Engineer: A tryptophan on a helix, next to a strand, marks this site on an exonuclease domain-containing protein from Saprospiraceae.

The target is: MNYIILDLEATCWQGNAMDRNSEIIEIGAYRVNGYREWIDKFQSFVRPVEHPRLSTYCTDLTGITQQQVNKAKTFEHIFPLFEDWYYSLDGPHLMCTWGGKDMELIHADCLRHDVDDRFLPGFINLKSQYALLHRLPKEVGLIKALEYTEIEFEGSHHRAIDDAYNTAKLFLHYLDRWQY

The starting minibinder, 70 residues long, is: MLYDLFIRVQWEDNGKIKYAYTSFLNFDASGDFEEVLKIVEKEVKEAIELAKKRMKNPKNVEVIVKLEEL

The predicted pose of the binder on its target:
Amino acid sequence: MNYIILDLEATCWQGNAMDRNSEIIEIGAYRVNGYREWIDKFQSFVRPVEHPRLSTYCTDLTGITQQQVNKAKTFEHIFPLFEDWYYSLDGPHLMCTWGGKDMELIHADCLRHDVDDRFLPGFINLKSQYALLHRLPKEVGLIKALEYTEIEFEGSHHRAIDDAYNTAKLFLHYLDRWQY
Amino acid sequence: MLYDLFIRVQWEDNGKIKYAYTSFLNFDASGDFEEVLKIVEKEVKEAIELAKKRMKNPKNVEVIVKLEEL
Repeated sequence: MNYIILDLEATCWQGNAMDRNSEIIEIGAYRVNGYREWIDKFQSFVRPVEHPRLSTYCTDLTGITQQQVNKAKTFEHIFPLFEDWYYSLDGPHLMCTWGGKDMELIHADCLRHDVDDRFLPGFINLKSQYALLHRLPKEVGLIKALEYTEIEFEGSHHRAIDDAYNTAKLFLHYLDRWQY
Repeated sequence: MLYDLFIRVQWEDNGKIKYAYTSFLNFDASGDFEEVLKIVEKEVKEAIELAKKRMKNPKNVEVIVKLEEL
């Protein structure tokens, strides 16, 4: 089994009035397996098209600069390359995310760019399962879950590849406990 | 300048071919080529270290690095 631990960063604004307009600006993913081995990773910046100028809130939160996205290729160019990487190794594949918002962002950008979304595999929402596993009264963010599990966060929070890395550490810690 | 970085690590291990495909696409290091080289070095080192941990009885080890200017 190839487990794909995915995280995304997207355009965002202070408050939530613009939330449905968010566009992916960074893709980060790690591939791990059922032997707790780290295989490889995929990382890319993506240029937003409907709101191409990043808000100050977004750049402060993510550390992603306007220059990094201005010259980047758009979602319809990058997503097929992500798909090629996703299926580059033999065997069954399963996508894992911290929450359901990453899949919503992918669906939205597929629609925005007229990209076929038949590729979109089923996925495991680790956020929901973590709360169920520990009988928590509500779901918790990645940082809090790592803290409860006594796993140190490494890298920069709100960078897709670093969040994917830390999500993968948590995923592997509970590898035998998730509902597949 | 924008770059795509692709890294393939491939080896034969106990009669099977093993692969790893690291990608860092669509990036710019603020126009500083020395920063691009630091990124390439970091990614290549990580890819090799991950692959080495999976190697049991390796033969015919290949590491292919492609840096494309976009």

How do they meet?

Analyst: All structures and binding effects here are computed, not measured. The binder's second strand pairs with the target's strand at Lys41 and Gln43. The backbone of binder Tyr21 hydrogen-bonds to target Asp40 and that tryptophan, Trp85, while the binder's helix also reaches Lys41.

Engineer: How does a design with Tyr21Trp, Glu43Lys and Glu46Ser compare with the start, our reference?

Analyst: It is predicted to bind far more weakly. In the reference, both helix glutamates form salt bridges with target Lys41, and Tyr21 rests on target Ser88 and Leu89. The variant has no reliable placement. Losing both acids and adding a positive charge near Lys41 plausibly hurts, though the bulkier tryptophan may contribute.

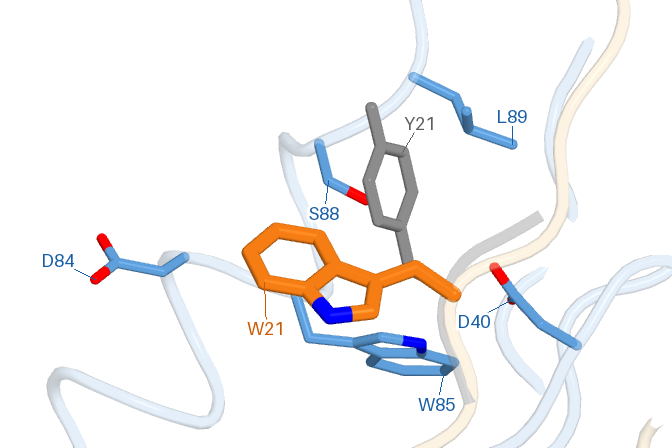
Tyr21Trp near target Asp40, Trp85 and Leu89, with the old side chain gray, the new one orange and target residues blue. Dashes in these pictures mark polar contacts in a single prediction; the discussion ignores those that don't recur across predictions.

Engineer: Is a design with Tyr21Asp, Asp28Arg and Arg54Lys a stronger binder?

Analyst: No, it is modelled as far weaker. Originally, Asp28 hydrogen-bonds to target Gln67, and Arg54 lies against target Glu37 and Ile39. The new contacts are uncertain. An aspartate at 21 might repel target Asp40, but the changes cannot be separated.

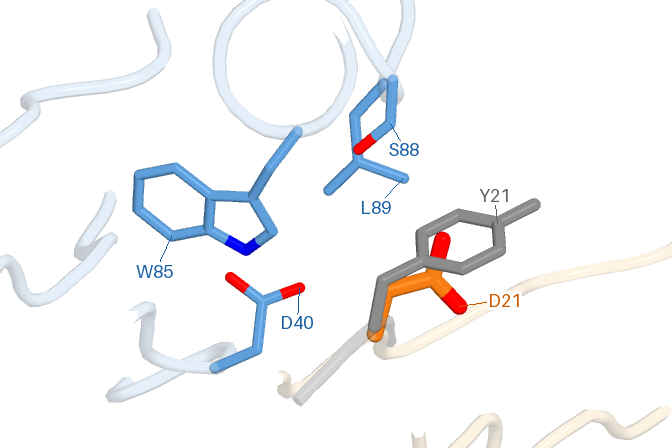
Tyr21Asp, laid onto the reference pose, near target Asp40, Trp85, Ser88 and Leu89.

Engineer: What's the likely effect of Leu2Glu, Phe24Asn and Arg54Phe?

Analyst: A large predicted loss in binding. In the reference, Leu2 touches target Lys71 and Ala72, and Phe24 covers target Gln43 and Phe45. Polar replacements may give up that packing, while Phe54 removes a positive charge near target Glu37. No dependable complex emerges to check this against.

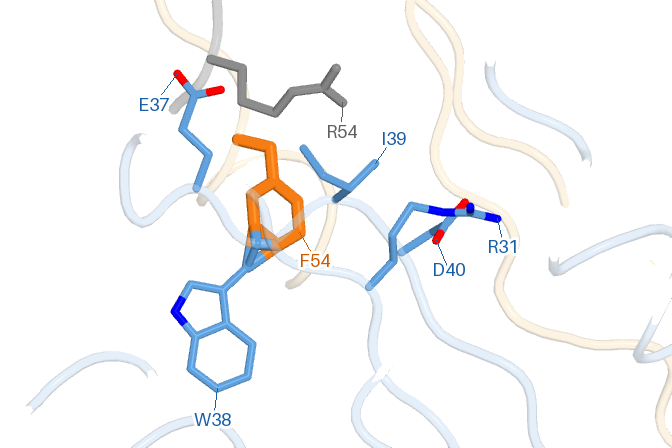
Arg54Phe near target Glu37, Trp38 and Ile39.

Engineer: If the binder carried Glu46Pro, would binding get stronger?

Analyst: No, it is expected to weaken sharply. Glu46 hydrogen-bonds to target Tyr30 and pairs with Lys41. Proline can do neither and probably distorts the helix, which may explain why the binder finds no convincing position.

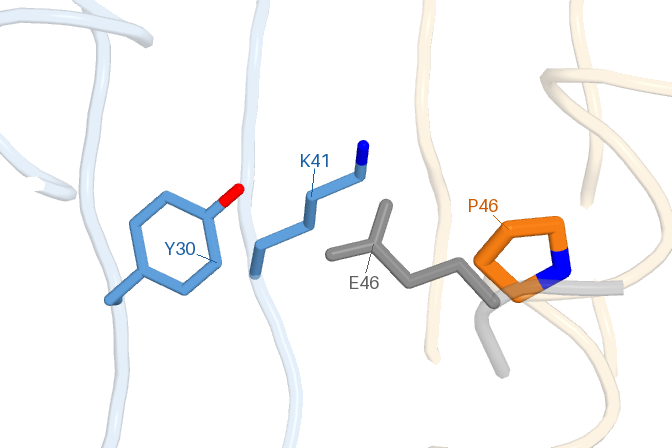
Glu46Pro beside target Tyr30 and Lys41.

Engineer: How does Ser23Ala alter recognition of the target?

Analyst: Predicted recognition improves, and this becomes the reference. Either residue makes backbone hydrogen bonds with target Lys41 and Gln43 and sits against Phe42, whose ring may prefer a methyl to a hydroxyl. Elsewhere, binder Asp4 gains a salt bridge with target Lys73, while binder Phe24 and Phe27 leave target Phe45.

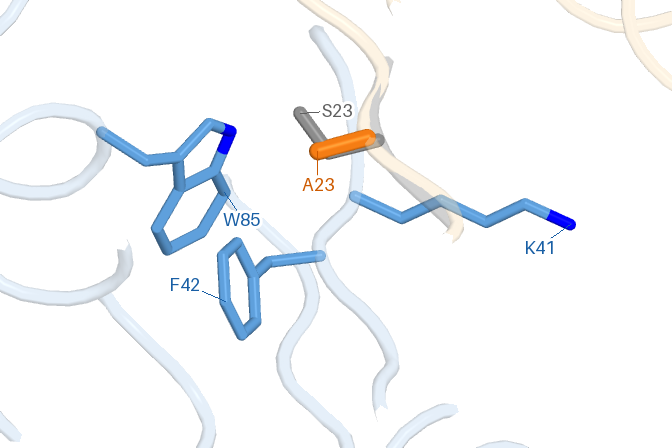
Ser23Ala near target Lys41, Phe42 and Trp85.

Engineer: What do Leu25Ile and Glu46Trp do to affinity?

Analyst: They reduce predicted affinity. Ile25 keeps the strand pairing but loses leucine's contact with target Leu81. Trp46 lies against target Tyr30, Asp40 and Lys41, but cannot form the salt bridge. Either loss could outweigh the added packing.

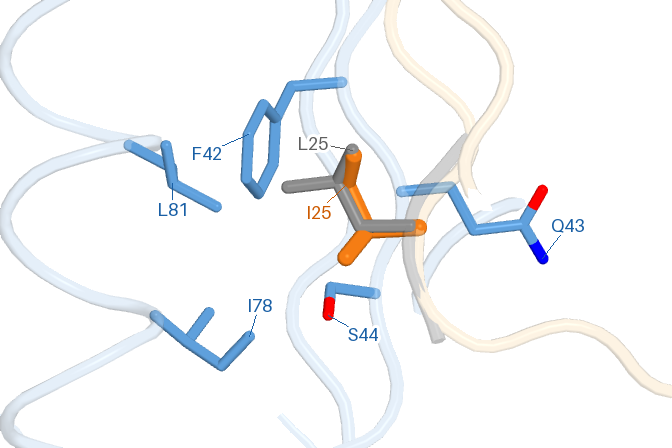
Leu25Ile near target Phe42, Ser44 and Leu81.

Engineer: How does the Asp4Asn design compare with the reference?

Analyst: It is computed to bind more weakly. This first-strand residue loses its salt bridge to target Lys73 and finds no lasting partner. Asparagine is similar in size, so charge probably matters. Binder Asn26 also loses its hydrogen bond to the backbone of Lys73.

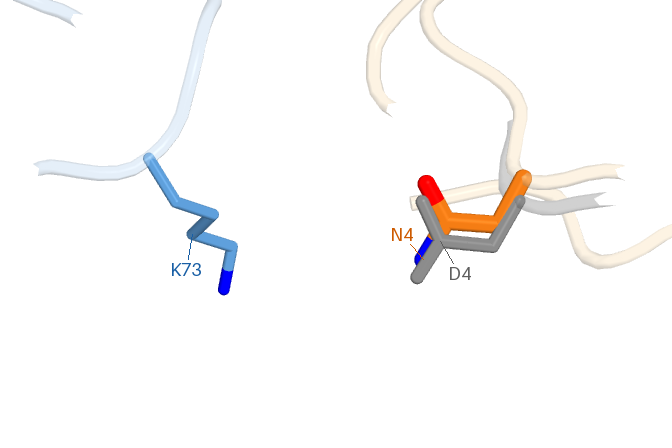
Asp4Asn beside target Lys73.

Engineer: Do Tyr21Leu and Thr22Leu make a stronger binder?

Analyst: No, a far weaker one is predicted. In the reference, Tyr21 leans on target Trp85 and Thr22 on target Lys41, but the variant cannot be placed with confidence. Tyrosine and threonine both favor strands more than leucine does, so the pairing strand may suffer, along with aromatic packing.

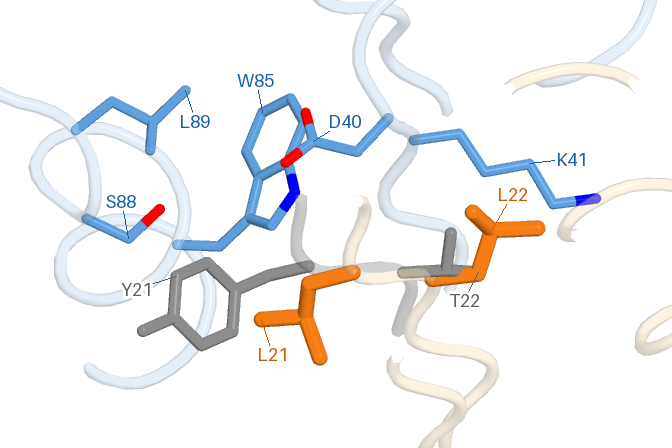
Tyr21Leu and Thr22Leu near target Asp40, Lys41 and Trp85.

Engineer: What's the likely effect of Tyr19Val and Ala20Val?

Analyst: A predicted gain in binding, so both carry forward. Val19 keeps tyrosine's contact with target Ser88 but not Leu89, and Val20 only grazes target Ile39, where alanine rested. Those contacts don't explain the gain, but the pose also shifts. Binder Thr22 takes over Tyr21's backbone bonds to target Asp40 and Trp85, and binder Phe24 now meets target Phe42 and Leu81. The strand appears to slide by one residue, perhaps into a better fit.

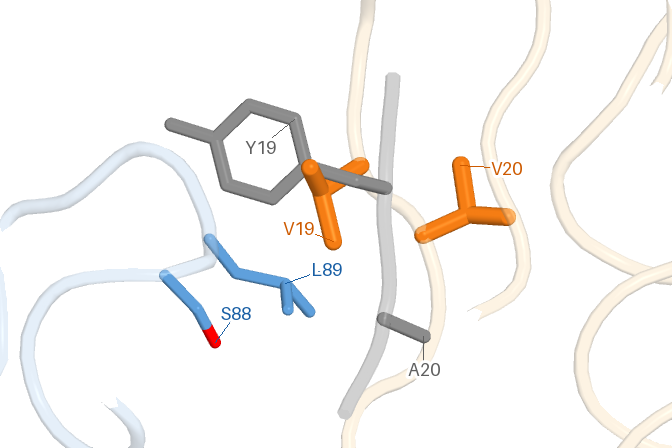
Tyr19Val and Ala20Val near target Ser88 and Leu89, with the old binder laid onto the new pose.

Engineer: With Leu2Val, Tyr21Met and Thr22Gln, would binding get stronger?

Analyst: No, it is expected to weaken. The shorter Val2 keeps target Lys71 but loses Phe45 and Gln68, and Met21 keeps target Asp40 but loses Ile39. Gln22 hydrogen-bonds to target Asp84 instead of Ser88. Thinner packing is a plausible cause.

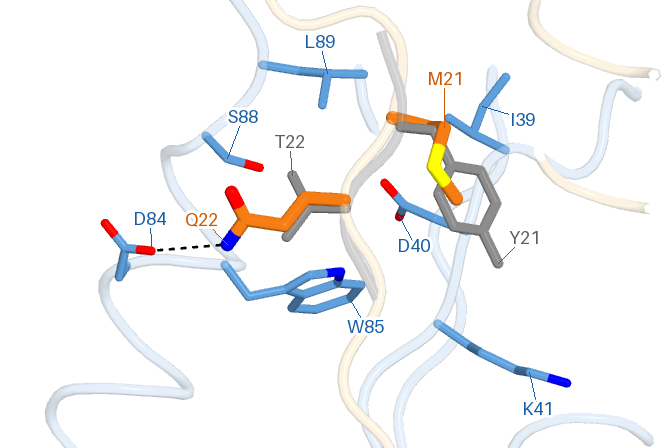
Thr22Gln and Tyr21Met near target Ile39, Asp40, Asp84 and Trp85.

Engineer: How do Val19Gln, Thr22Asn and Phe24Tyr alter recognition?

Analyst: Modelled recognition improves, making this the reference. Tyr24 retains phenylalanine's contacts with target Phe42 and Leu81, and trades Ser44 for Trp85. Asn22 preserves the hydrogen bonds to target Asp40, Trp85 and Ser88 with less packing, while Gln19 merely brushes Ser88 and Leu89. Binder Asn26 gains a hydrogen bond to target Ser44, though binder Asp4 loses its salt bridge. The added aromatic contact may help, but no change is isolated.

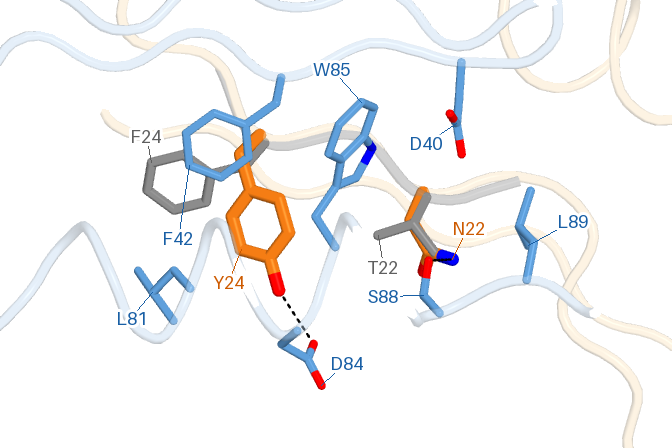
Phe24Tyr and Thr22Asn near target Asp40, Phe42, Leu81 and Trp85.

Engineer: What do Leu50Met, Glu68Gln and Leu70Tyr do to affinity?

Analyst: They lower computed affinity. Met50 settles against target Trp38 and Tyr70 against target Lys73, where the leucines hardly reached. However, binder residue 68 loses its salt bridge with Lys73, and binder Tyr24 leaves target Trp85. These losses may dominate, even though Asp4's bridge returns.

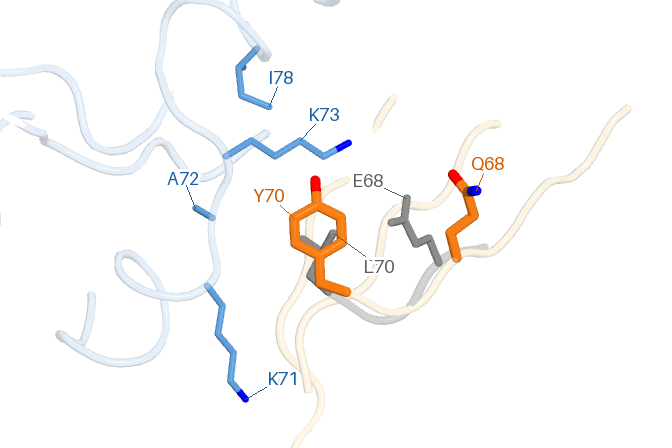
Leu70Tyr and Glu68Gln near target Lys71 and Lys73.

Engineer: How does a design with Tyr21Phe and Glu68Asp compare with the reference?

Analyst: It is predicted to bind far more weakly. Tyr21 lay against target Ile39 and Asp40, whereas Phe21 bonds through its backbone to Asp40 and Trp85, in a shifted pose resembling the start. Binder Asp68 loses the bridge to target Lys73. The missing hydroxyl, the shorter acid or both may undermine the reference alignment.

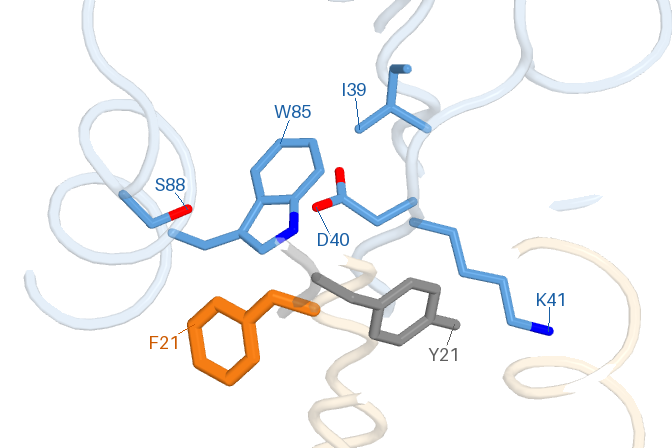
Tyr21Phe near target Ile39, Asp40, Trp85 and Ser88.

Engineer: Is the Leu2Ile design a stronger binder?

Analyst: No, it is modelled to bind about as well, so Leu2 stays. Isoleucine keeps target Gln68 and Lys71 and exchanges Phe45 for Gln67, suggesting that this patch accepts either shape.

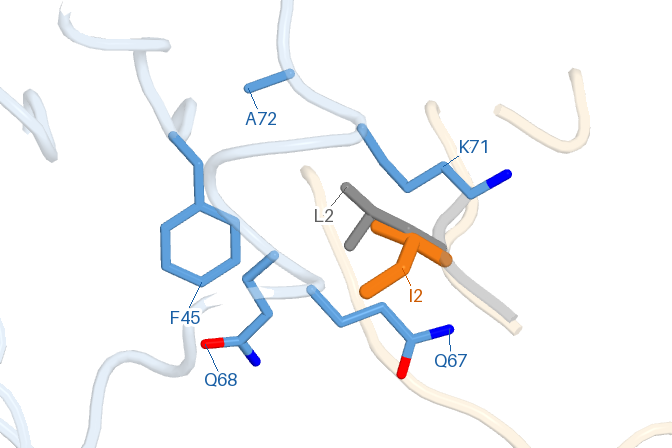
Leu2Ile near target Phe45, Gln67, Gln68 and Lys71.

Engineer: What's the likely effect of Val20Gln, Asn22His and Ala23Met?

Analyst: A predicted loss in binding. Gln20 gains a hydrogen bond to target Ile39's backbone. Met23 pairs with target Lys41 and Gln43 and touches Phe42 and Trp85, where alanine made little contact. But His22 loses asparagine's hydrogen bonds, and the pose shifts, returning the bonds with target Asp40 and Trp85 to binder Tyr21. That older alignment again seems less favorable.

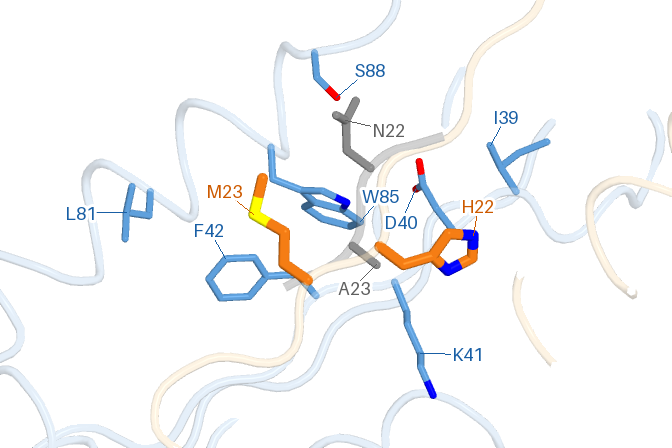
Asn22His and Ala23Met near target Asp40, Lys41, Phe42 and Trp85.

Engineer: Which design comes out best overall?

Analyst: The one carrying Tyr19Gln, Ala20Val, Thr22Asn, Ser23Ala and Phe24Tyr. It is predicted to bind far better than the start, with a confidently modelled interface.

Its sequence is: MLYDLFIRVQWEDNGKIKQVYNAYLNFDASGDFEEVLKIVEKEVKEAIELAKKRMKNPKNVEVIVKLEEL

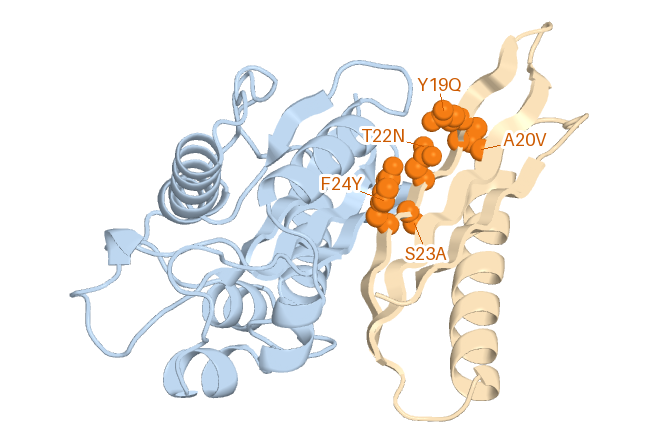
The final complex, with the target pale blue, the binder pale orange and side chains that differ from the start as orange spheres.

Engineer: What does this target want from a binder?

Analyst: The predictions favor a strand paired at target Gln43, with a compact polar residue at binder position 22 bonding to target Asp40, Trp85 and Ser88. They favor tyrosine at 21 against target Ile39 and Asp40, alanine at 23, and an aromatic at 24 against target Phe42, Leu81 and Trp85. Binder Leu25 and Asn26 extend the hydrogen bonding, and position 2 suits leucine or isoleucine. Around this core, binder glutamates at 43 and 46 meet target Lys41, and another at 68 meets target Lys73.

The predictions disfavor proline at 46 and removing acids that face those lysines. Every design replacing Tyr21 also fares worse, though always alongside other changes. Even conservative changes deserve caution, since they can move the whole strand.